Target, an Imm50 family immunity protein from Streptomyces: MSASDWPELLTDPGAVTDLFAAAPDLADCGLFYLHVDDRETGVVTLGFELDRLPDHPLPEWTEKGLNAFEMFLSFTGVSDLRIDGWTFAPKDVVALERDPDGGMRVRISGPGECVAFGARAAGLVKAKAYLASRGE

Starting nanobody, numbered sequentially along the chain: QVQLQESGGGLVEAGGSLRLSCLGSGLTDRVHRMGWFRQAPGKEREFVASIRLLGDRTNYADSVKGRFTISRDNAKNTVYLQMSSLKPEDTAVYYCAGDRFPDDDVWGQGTQVTVSS

This is the structural model for those sequences.
Amino acid sequence: MSASDWPELLTDPGAVTDLFAAAPDLADCGLFYLHVDDRETGVVTLGFELDRLPDHPLPEWTEKGLNAFEMFLSFTGVSDLRIDGWTFAPKDVVALERDPDGGMRVRISGPGECVAFGARAAGLVKAKAYLASRGE
Amino acid sequence: QVQLQESGGGLVEAGGSLRLSCLGSGLTDRVHRMGWFRQAPGKEREFVASIRLLGDRTNYADSVKGRFTISRDNAKNTVYLQMSSLKPEDTAVYYCAGDRFPDDDVWGQGTQVTVSS
Repeated sequence: MSASDWPELLTDPGAVTDLFAAAPDLADCGLFYLHVDDRETGVVTLGFELDRLPDHPLPEWTEKGLNAFEMFLSFTGVSDLRIDGWTFAPKDVVALERDPDGGMRVRISGPGECVAFGARAAGLVKAKAYLASRGE
Repeated sequence: QVQLQESGGGLVEAGGSLRLSCLGSGLTDRVHRMGWFRQAPGKEREFVASIRLLGDRTNYADSVKGRFTISRDNAKNTVYLQMSSLKPEDTAVYYCAGDRFPDDDVWGQGTQVTVSS
């Protein structure tokens, strides 16, 4: 599966493909948020940030001069969650792969860290543009 | 129930300094970014500064860059805005805001900052 094909695994791929001509490689995004909620069913939420707007931003984002974007992917029906180290360093791999039974496997790894789990479904549940400070 | 309470506003002479505080109560791990906005009379509310709570990444509007510093103290659930080299144009009501997932943003009631010449 190509690094840009992950929206195909979402319940509503249009939530991403309406914003991006080609979905970003998640390993090239900043992964700034990880939340686990195990009430009723397991839920893992990952927050990704980009230092640019999507290709098709909402008009108000451009009007306000916003230059950065964040999106949250929530995974439900989570199973086999393993967390073996976590840092704020860039990740080498953020992979979503379809399982034969219609679910998916998620793997996030980098030097000395690995997060992995199975999920039944995934979706883009929140997205927001904002103003980020630029270095020189 | 999440609530934000600003403090530290007041009257200050141009060139002076002031530190605003934003105390969060009922905060949860759902808040991932805190920030300051301001609104002068007759103008739209504008972004001032923000800080990501994980990793402490900060952002500033061009109009305050170099003069204002945002910071936080996790132990006190408090975010600060240190303002220096204040100008009359900085006169506004300053609002603290928290970005939450998945809920809507949370706003404080505001604190007045008045910079006299």

Every structure and binding outcome here is a computer prediction, not a measurement.

## Candidate 1: Asn59→Leu

In the binder's CDR2, Asn59 rests against target Leu131 and Ala132 and hydrogen-bonds to the target's Ser133 backbone. Is the Asn59→Leu variant a poorer binder than the starting design?

Result: Yes, it is predicted to be far poorer. No reliable pose emerges, so contacts cannot explain why.

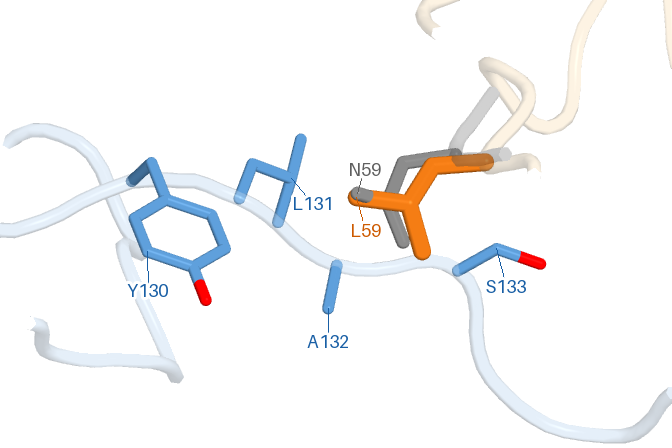
Asn59→Leu near target Leu131, Ala132 and Ser133, with the old side chain gray, the new one orange and target residues blue. The close-ups each come from a single predicted structure, whose polar contacts are dashed; only those that persist from model to model count as bonds in the text.

## Candidate 2: His32→Tyr

His32 in CDR1 touches an aromatic patch: target Phe32, Tyr33 and Phe72. Does the His32→Tyr variant bind more tightly than the running best?

Result: Yes, it is predicted to bind more tightly, and the mutation is kept. Tyrosine stays against target Phe32 and Phe72 and hydrogen-bonds to target Glu70. Its longer reach probably helps, although binder Asp29 loses a hydrogen bond to target His35.

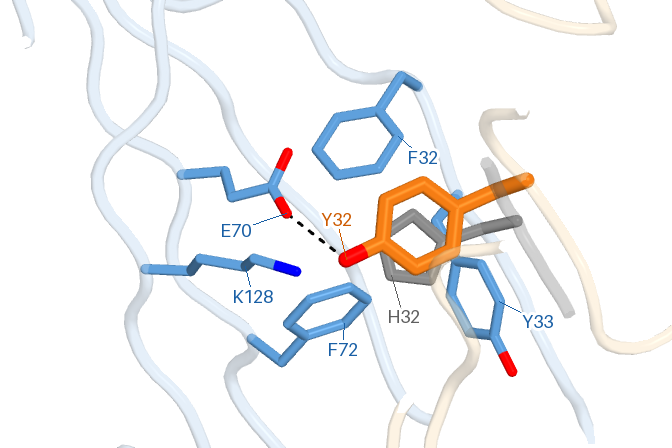
His32→Tyr among target Phe32, Tyr33, Glu70 and Phe72.

## Candidate 3: Asp29→Phe + Leu54→Gln + Arg57→Lys

CDR1's Asp29 now has no stable contact. In CDR2, Leu54 touches target Phe88, and Arg57 forms salt bridges with target Glu49 and Asp51. Would these mutations disrupt binding?

Result: Yes, predicted binding is severely disrupted. The variant finds no dependable pose, and no single mutation can be blamed.

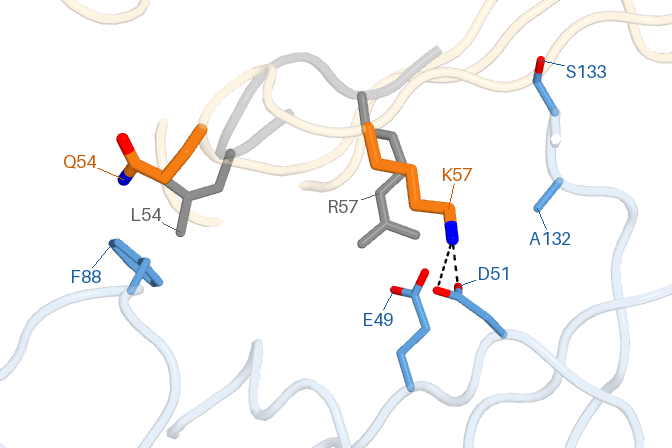
Leu54→Gln and Arg57→Lys near target Glu49, Asp51 and Phe88.

## Candidate 4: Asp29→Pro

Binder Asp29 still lacks a steady partner. Could Asp29→Pro weaken the interaction?

Result: Unlikely; it is predicted to strengthen it, and proline is carried forward. Its backbone hydrogen-bonds to target Tyr33. Binder Arg30 and Asp105 gain salt bridges to target Asp37 and Lys126 respectively, though packing against target Tyr130 and Val125 is lost. Replacing aspartate may let CDR1 settle more favorably.

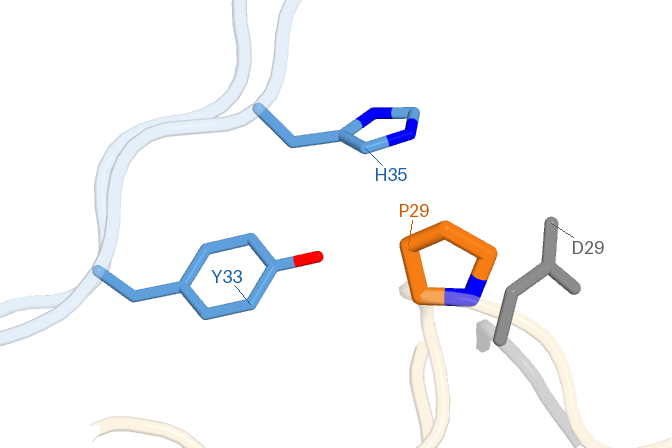
Asp29→Pro beside target Tyr33 and His35, with the old binder overlaid on the new pose.

## Candidate 5: Leu54→Gln

Binder Leu54 now lies against target Tyr33 and Phe88. Is the Leu54→Gln variant a poorer binder than the running best?

Result: Yes, it is modelled as poorer. Glutamine retains only target Phe88, while binder Pro29 loses its hydrogen bond and binder Arg30 its salt bridge. With the loop as it stands, leucine seems to fit these rings better.

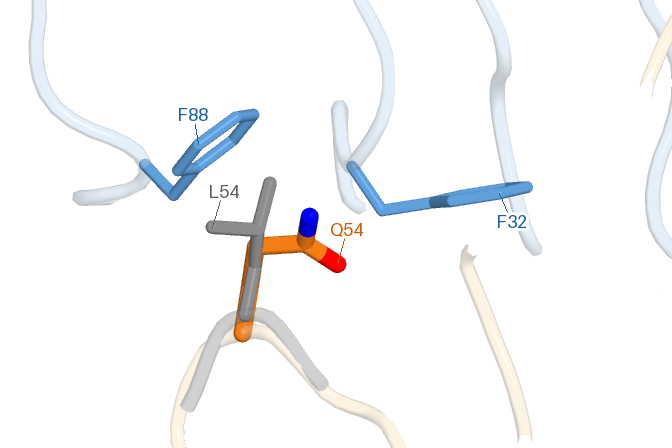
Leu54→Gln near target Phe32 and Phe88, with the old binder overlaid on the new pose.

## Candidate 6: Pro29→Trp + Pro102→Leu + Asp105→Trp

Binder Pro29 bonds through its backbone to target Tyr33. In CDR3, Pro102 grazes target Val125, and Asp105 pairs with target Lys126 and Lys128. Does this variant bind more tightly than the running best?

Result: No, it is predicted to bind far less tightly, with no convincing pose. Added bulk and lost charge are both plausible causes.

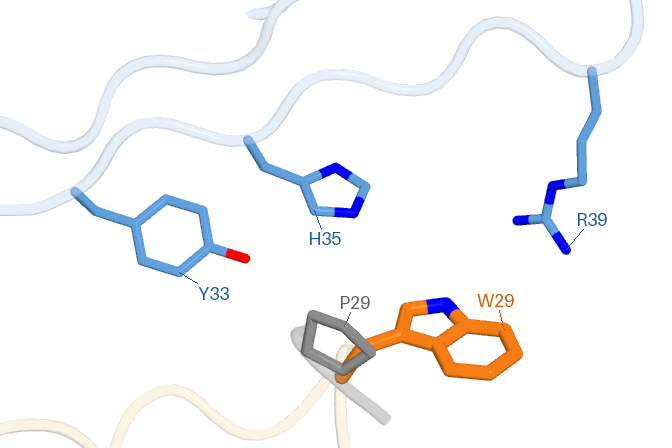
Pro29→Trp near target Tyr33, His35 and Arg39, with the variant overlaid on the earlier pose.

## Candidate 7: Phe101→Tyr

CDR3's Phe101 nestles among target Tyr33, Thr45, Phe72 and Lys126. Would Phe101→Tyr disrupt binding?

Result: Yes, predicted binding is badly disrupted. Tyrosine keeps those contacts and adds target Val125, while binder Pro29 loses its hydrogen bond. That hardly explains so large a drop; burying a polar hydroxyl here may be costly.

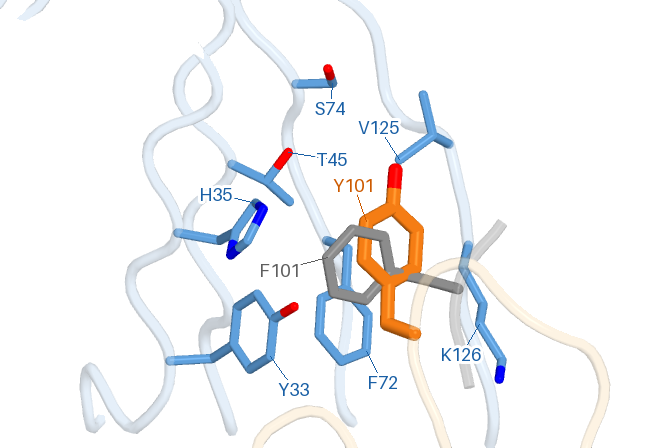
Phe101→Tyr among target Tyr33, Thr45, Phe72, Val125 and Lys126.

## Candidate 8: Leu54→Gln + Gly55→Thr + Asp56→Gly

In CDR2, Leu54 contacts target Tyr33 and Phe88, while the loop's Gly55 and Asp56 have no lasting partners. Could these mutations weaken the interaction?

Result: Unlikely; they are predicted to strengthen it greatly, and all three are kept. Binder Gln54 touches both rings and hydrogen-bonds to the target's Leu34 backbone. Binder Thr55 meets target Phe32 and Phe88; binder Gly56 makes no steady contact. Glutamine alone was unfavorable, so the gain needs one or both neighboring mutations, which perhaps reshape the loop.

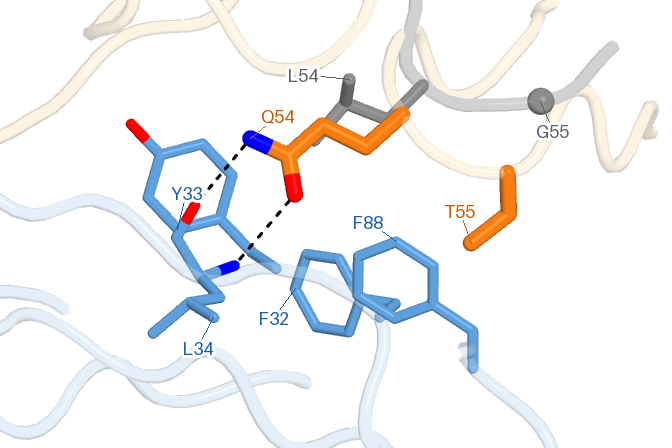
Leu54→Gln and Gly55→Thr against target Phe32, Tyr33, Leu34 and Phe88.

## Candidate 9: Tyr32→Arg + Arg100→Trp + Pro102→Trp

Binder Tyr32 spans the aromatic patch and target Glu70. In CDR3, Arg100's backbone hydrogen-bonds to target Lys126, and binder Pro102 brushes target Val125. Is this variant a poorer binder than the running best?

Result: Yes, it is computed to be far poorer, without a reliable pose. Losing the tyrosine ring may matter, but so may either bulky tryptophan.

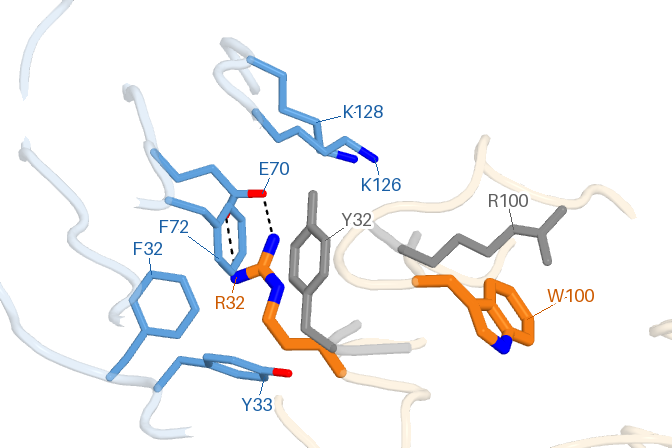
Tyr32→Arg and Arg100→Trp near target Phe32, Glu70, Phe72 and Lys126.

## Candidate 10: Thr55→Ile

Binder Thr55 sits against target Phe32 and Phe88. Does the Thr55→Ile variant bind more tightly than the running best?

Result: No, it is expected to bind about as tightly, so threonine stays. Isoleucine touches the same rings, and binder Tyr32 gains a hydrogen bond to target Lys126. A compact, branched shape seems to matter more than threonine's hydroxyl.

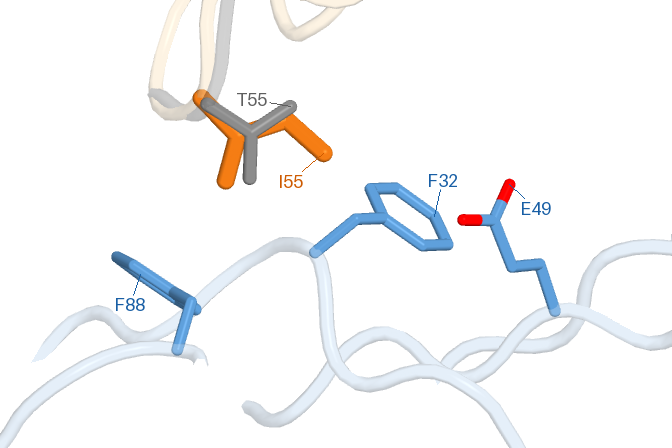
Thr55→Ile beside target Phe32, Glu49 and Phe88.

## Candidate 11: Thr55→Trp

Binder Thr55 offers those two target phenylalanines a small side chain. Would Thr55→Trp disrupt binding?

Result: Yes, modelled binding suffers. Tryptophan keeps both contacts and reaches target Glu49, but may crowd the site.

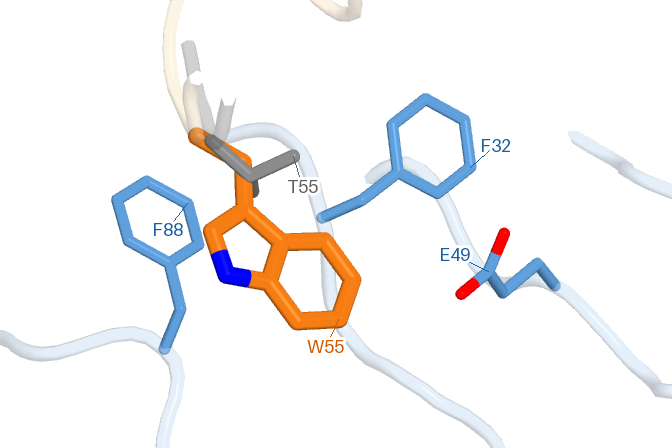
Thr55→Trp beside target Phe32, Glu49 and Phe88.

## Candidate 12: Arg33→Tyr

CDR1's Arg33 forms a salt bridge with target Glu70 but lies near the like-charged target Lys128. Could Arg33→Tyr weaken the interaction?

Result: Yes, it is predicted to weaken it. Tyrosine finds no stable partner, and binder Asp105 loses both salt bridges, despite new contacts elsewhere with target Lys126. Arginine's attraction apparently outweighs the nearby repulsion.

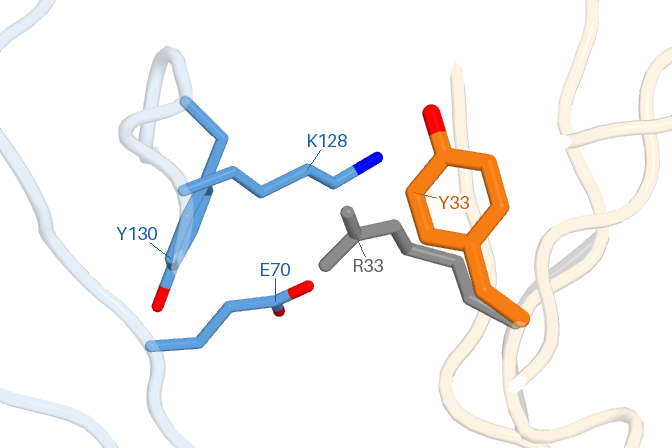
Arg33→Tyr near target Glu70, Lys128 and Tyr130.

## Candidate 13: Arg52→Lys

CDR2's Arg52 pairs with target Glu49 and Glu70, touches target Phe32 and hydrogen-bonds to target Tyr130. Is the Arg52→Lys variant a poorer binder than the running best?

Result: No, it is predicted to be roughly equivalent, and arginine stays. Lysine reproduces every contact, suggesting that either long, positive side chain serves.

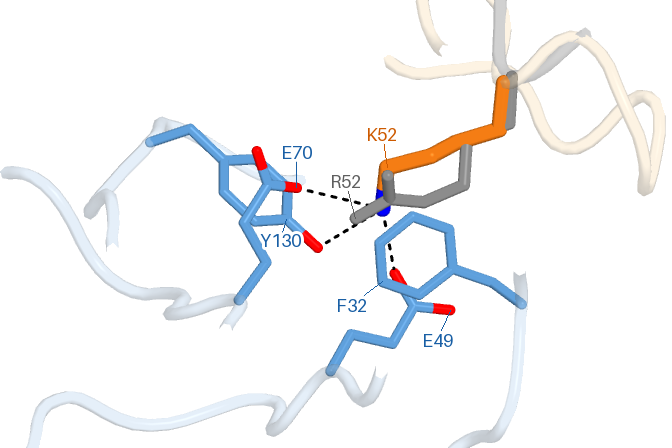
Arg52→Lys among target Phe32, Glu49, Glu70 and Tyr130.

## Candidate 14: Pro29→His

Binder Pro29 now leans on target His35 while its backbone bonds to target Tyr33. Does the Pro29→His variant bind more tightly than the running best?

Result: No, predicted binding is about the same, and proline stays. Histidine preserves both contacts, so the earlier gain may owe more to removing aspartate than to proline's rigidity.

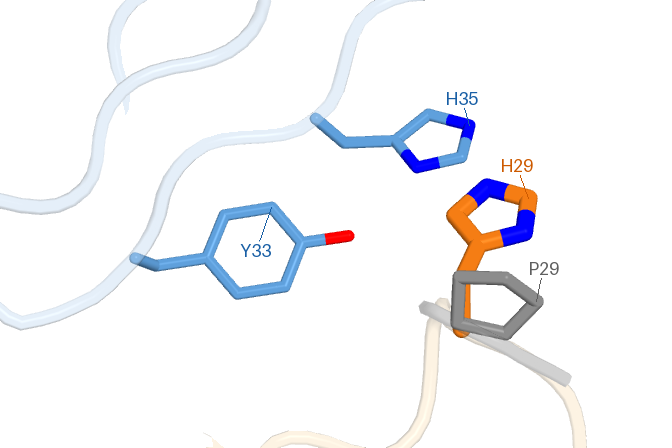
Pro29→His beside target Tyr33 and His35.

## Candidate 15: Asp105→Trp

Binder Asp105 forms salt bridges with target Lys126 and Lys128. Would Asp105→Trp alone disrupt binding?

Result: Yes, computed binding weakens. Tryptophan only skims target Lys128. Other binder residues pick up target Lys126, but apparently cannot make up for the lost negative charge.

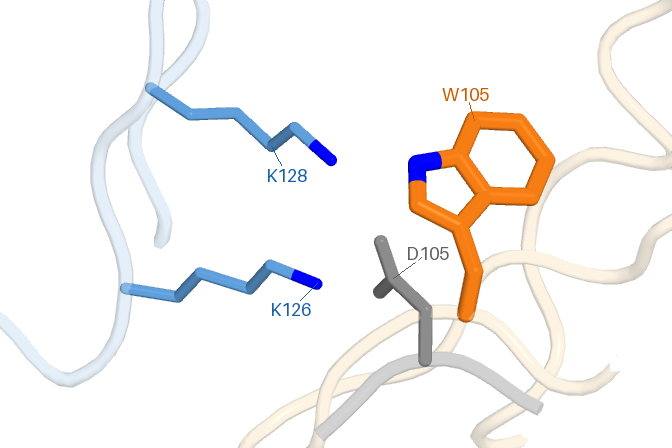
Asp105→Trp near target Lys126 and Lys128.

## Candidate 16: Tyr32→Ala + Thr58→Met + Asp99→Gln

Binder Tyr32 covers the aromatic patch and bonds to target Glu70. CDR2's Thr58 grazes target Ser133, and CDR3's Asp99 pairs with target Lys128 near the like-charged Glu70. Could these mutations weaken the interaction?

Result: Yes, they are predicted to weaken it greatly. Alanine loses target Phe32 and Glu70, methionine remains peripheral, and glutamine trades the salt bridge for a hydrogen bond to target Glu70 and contact with target Phe72. The lost ring and charge are both suspects.

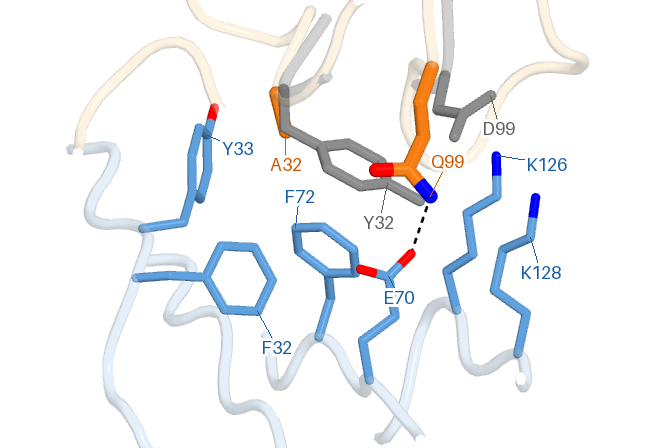
Tyr32→Ala and Asp99→Gln near target Phe32, Glu70, Phe72 and Lys128.

## Candidate 17: Asn59→Phe

Binder Asn59 touches target Ala132 and hydrogen-bonds to the target's Ser133 backbone. Is the Asn59→Phe variant a poorer binder than the running best?

Result: No, it is modelled as about equivalent, and asparagine stays. Phenylalanine gives up the bond but lies against target Tyr130 and Ala132, which may compensate. Losing that bond is therefore unlikely to fully explain leucine's result, though leucine was tried in an earlier design.

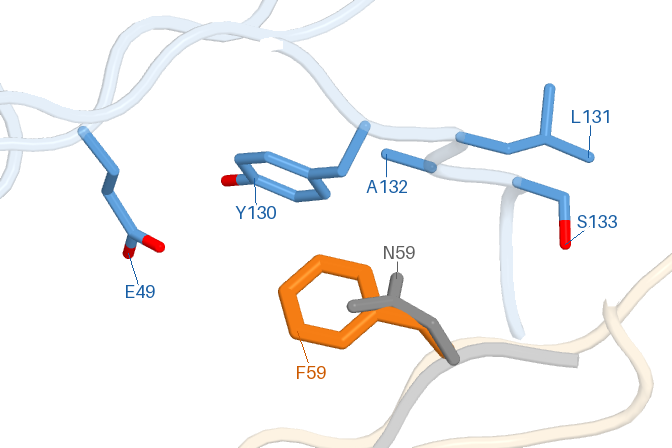
Asn59→Phe near target Tyr130, Ala132 and Ser133.

## What this target wants

The best design overall is candidate 8, predicted to bind far better than the start, with a confidently modelled interface. It carries Asp29→Pro + His32→Tyr + Leu54→Gln + Gly55→Thr + Asp56→Gly.

Final sequence: QVQLQESGGGLVEAGGSLRLSCLGSGLTPRVYRMGWFRQAPGKEREFVASIRLQTGRTNYADSVKGRFTISRDNAKNTVYLQMSSLKPEDTAVYYCAGDRFPDDDVWGQGTQVTVSS

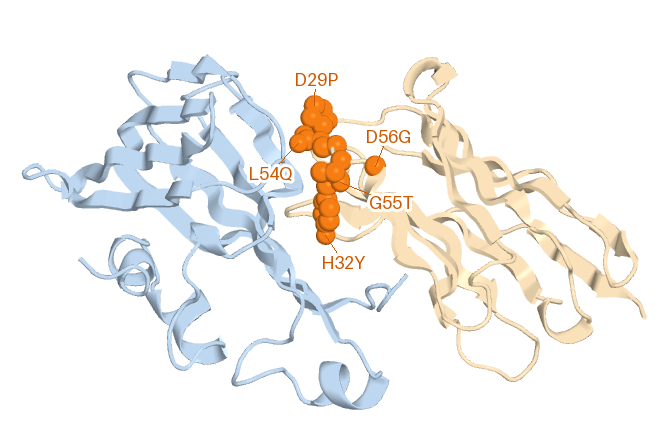
The final complex, with the target pale blue, the binder pale orange and side chains that differ from the start as orange spheres.

The predictions favor close-fitting cover for the target's aromatic Phe32, Tyr33, Phe72 and Phe88. On the binder, that means tyrosine at 32, which also reaches target Glu70, and phenylalanine at 101. It also means Gln54 together with a compact threonine or isoleucine at 55 and glycine at 56. Proline or histidine suits binder position 29, and asparagine or phenylalanine suits 59.

They also favor matched charges: binder Arg33 and arginine or lysine at 52 facing target Glu70, and binder Asp105 facing target Lys126 and Lys128. Binder Arg57 and Asp99 form salt bridges too, though neither was mutated alone.

In the binder, the predictions argue against tyrosine at 101 or 33, tryptophan at 55 or 105, leucine at 59, and glutamine at 54 without its accompanying loop mutations.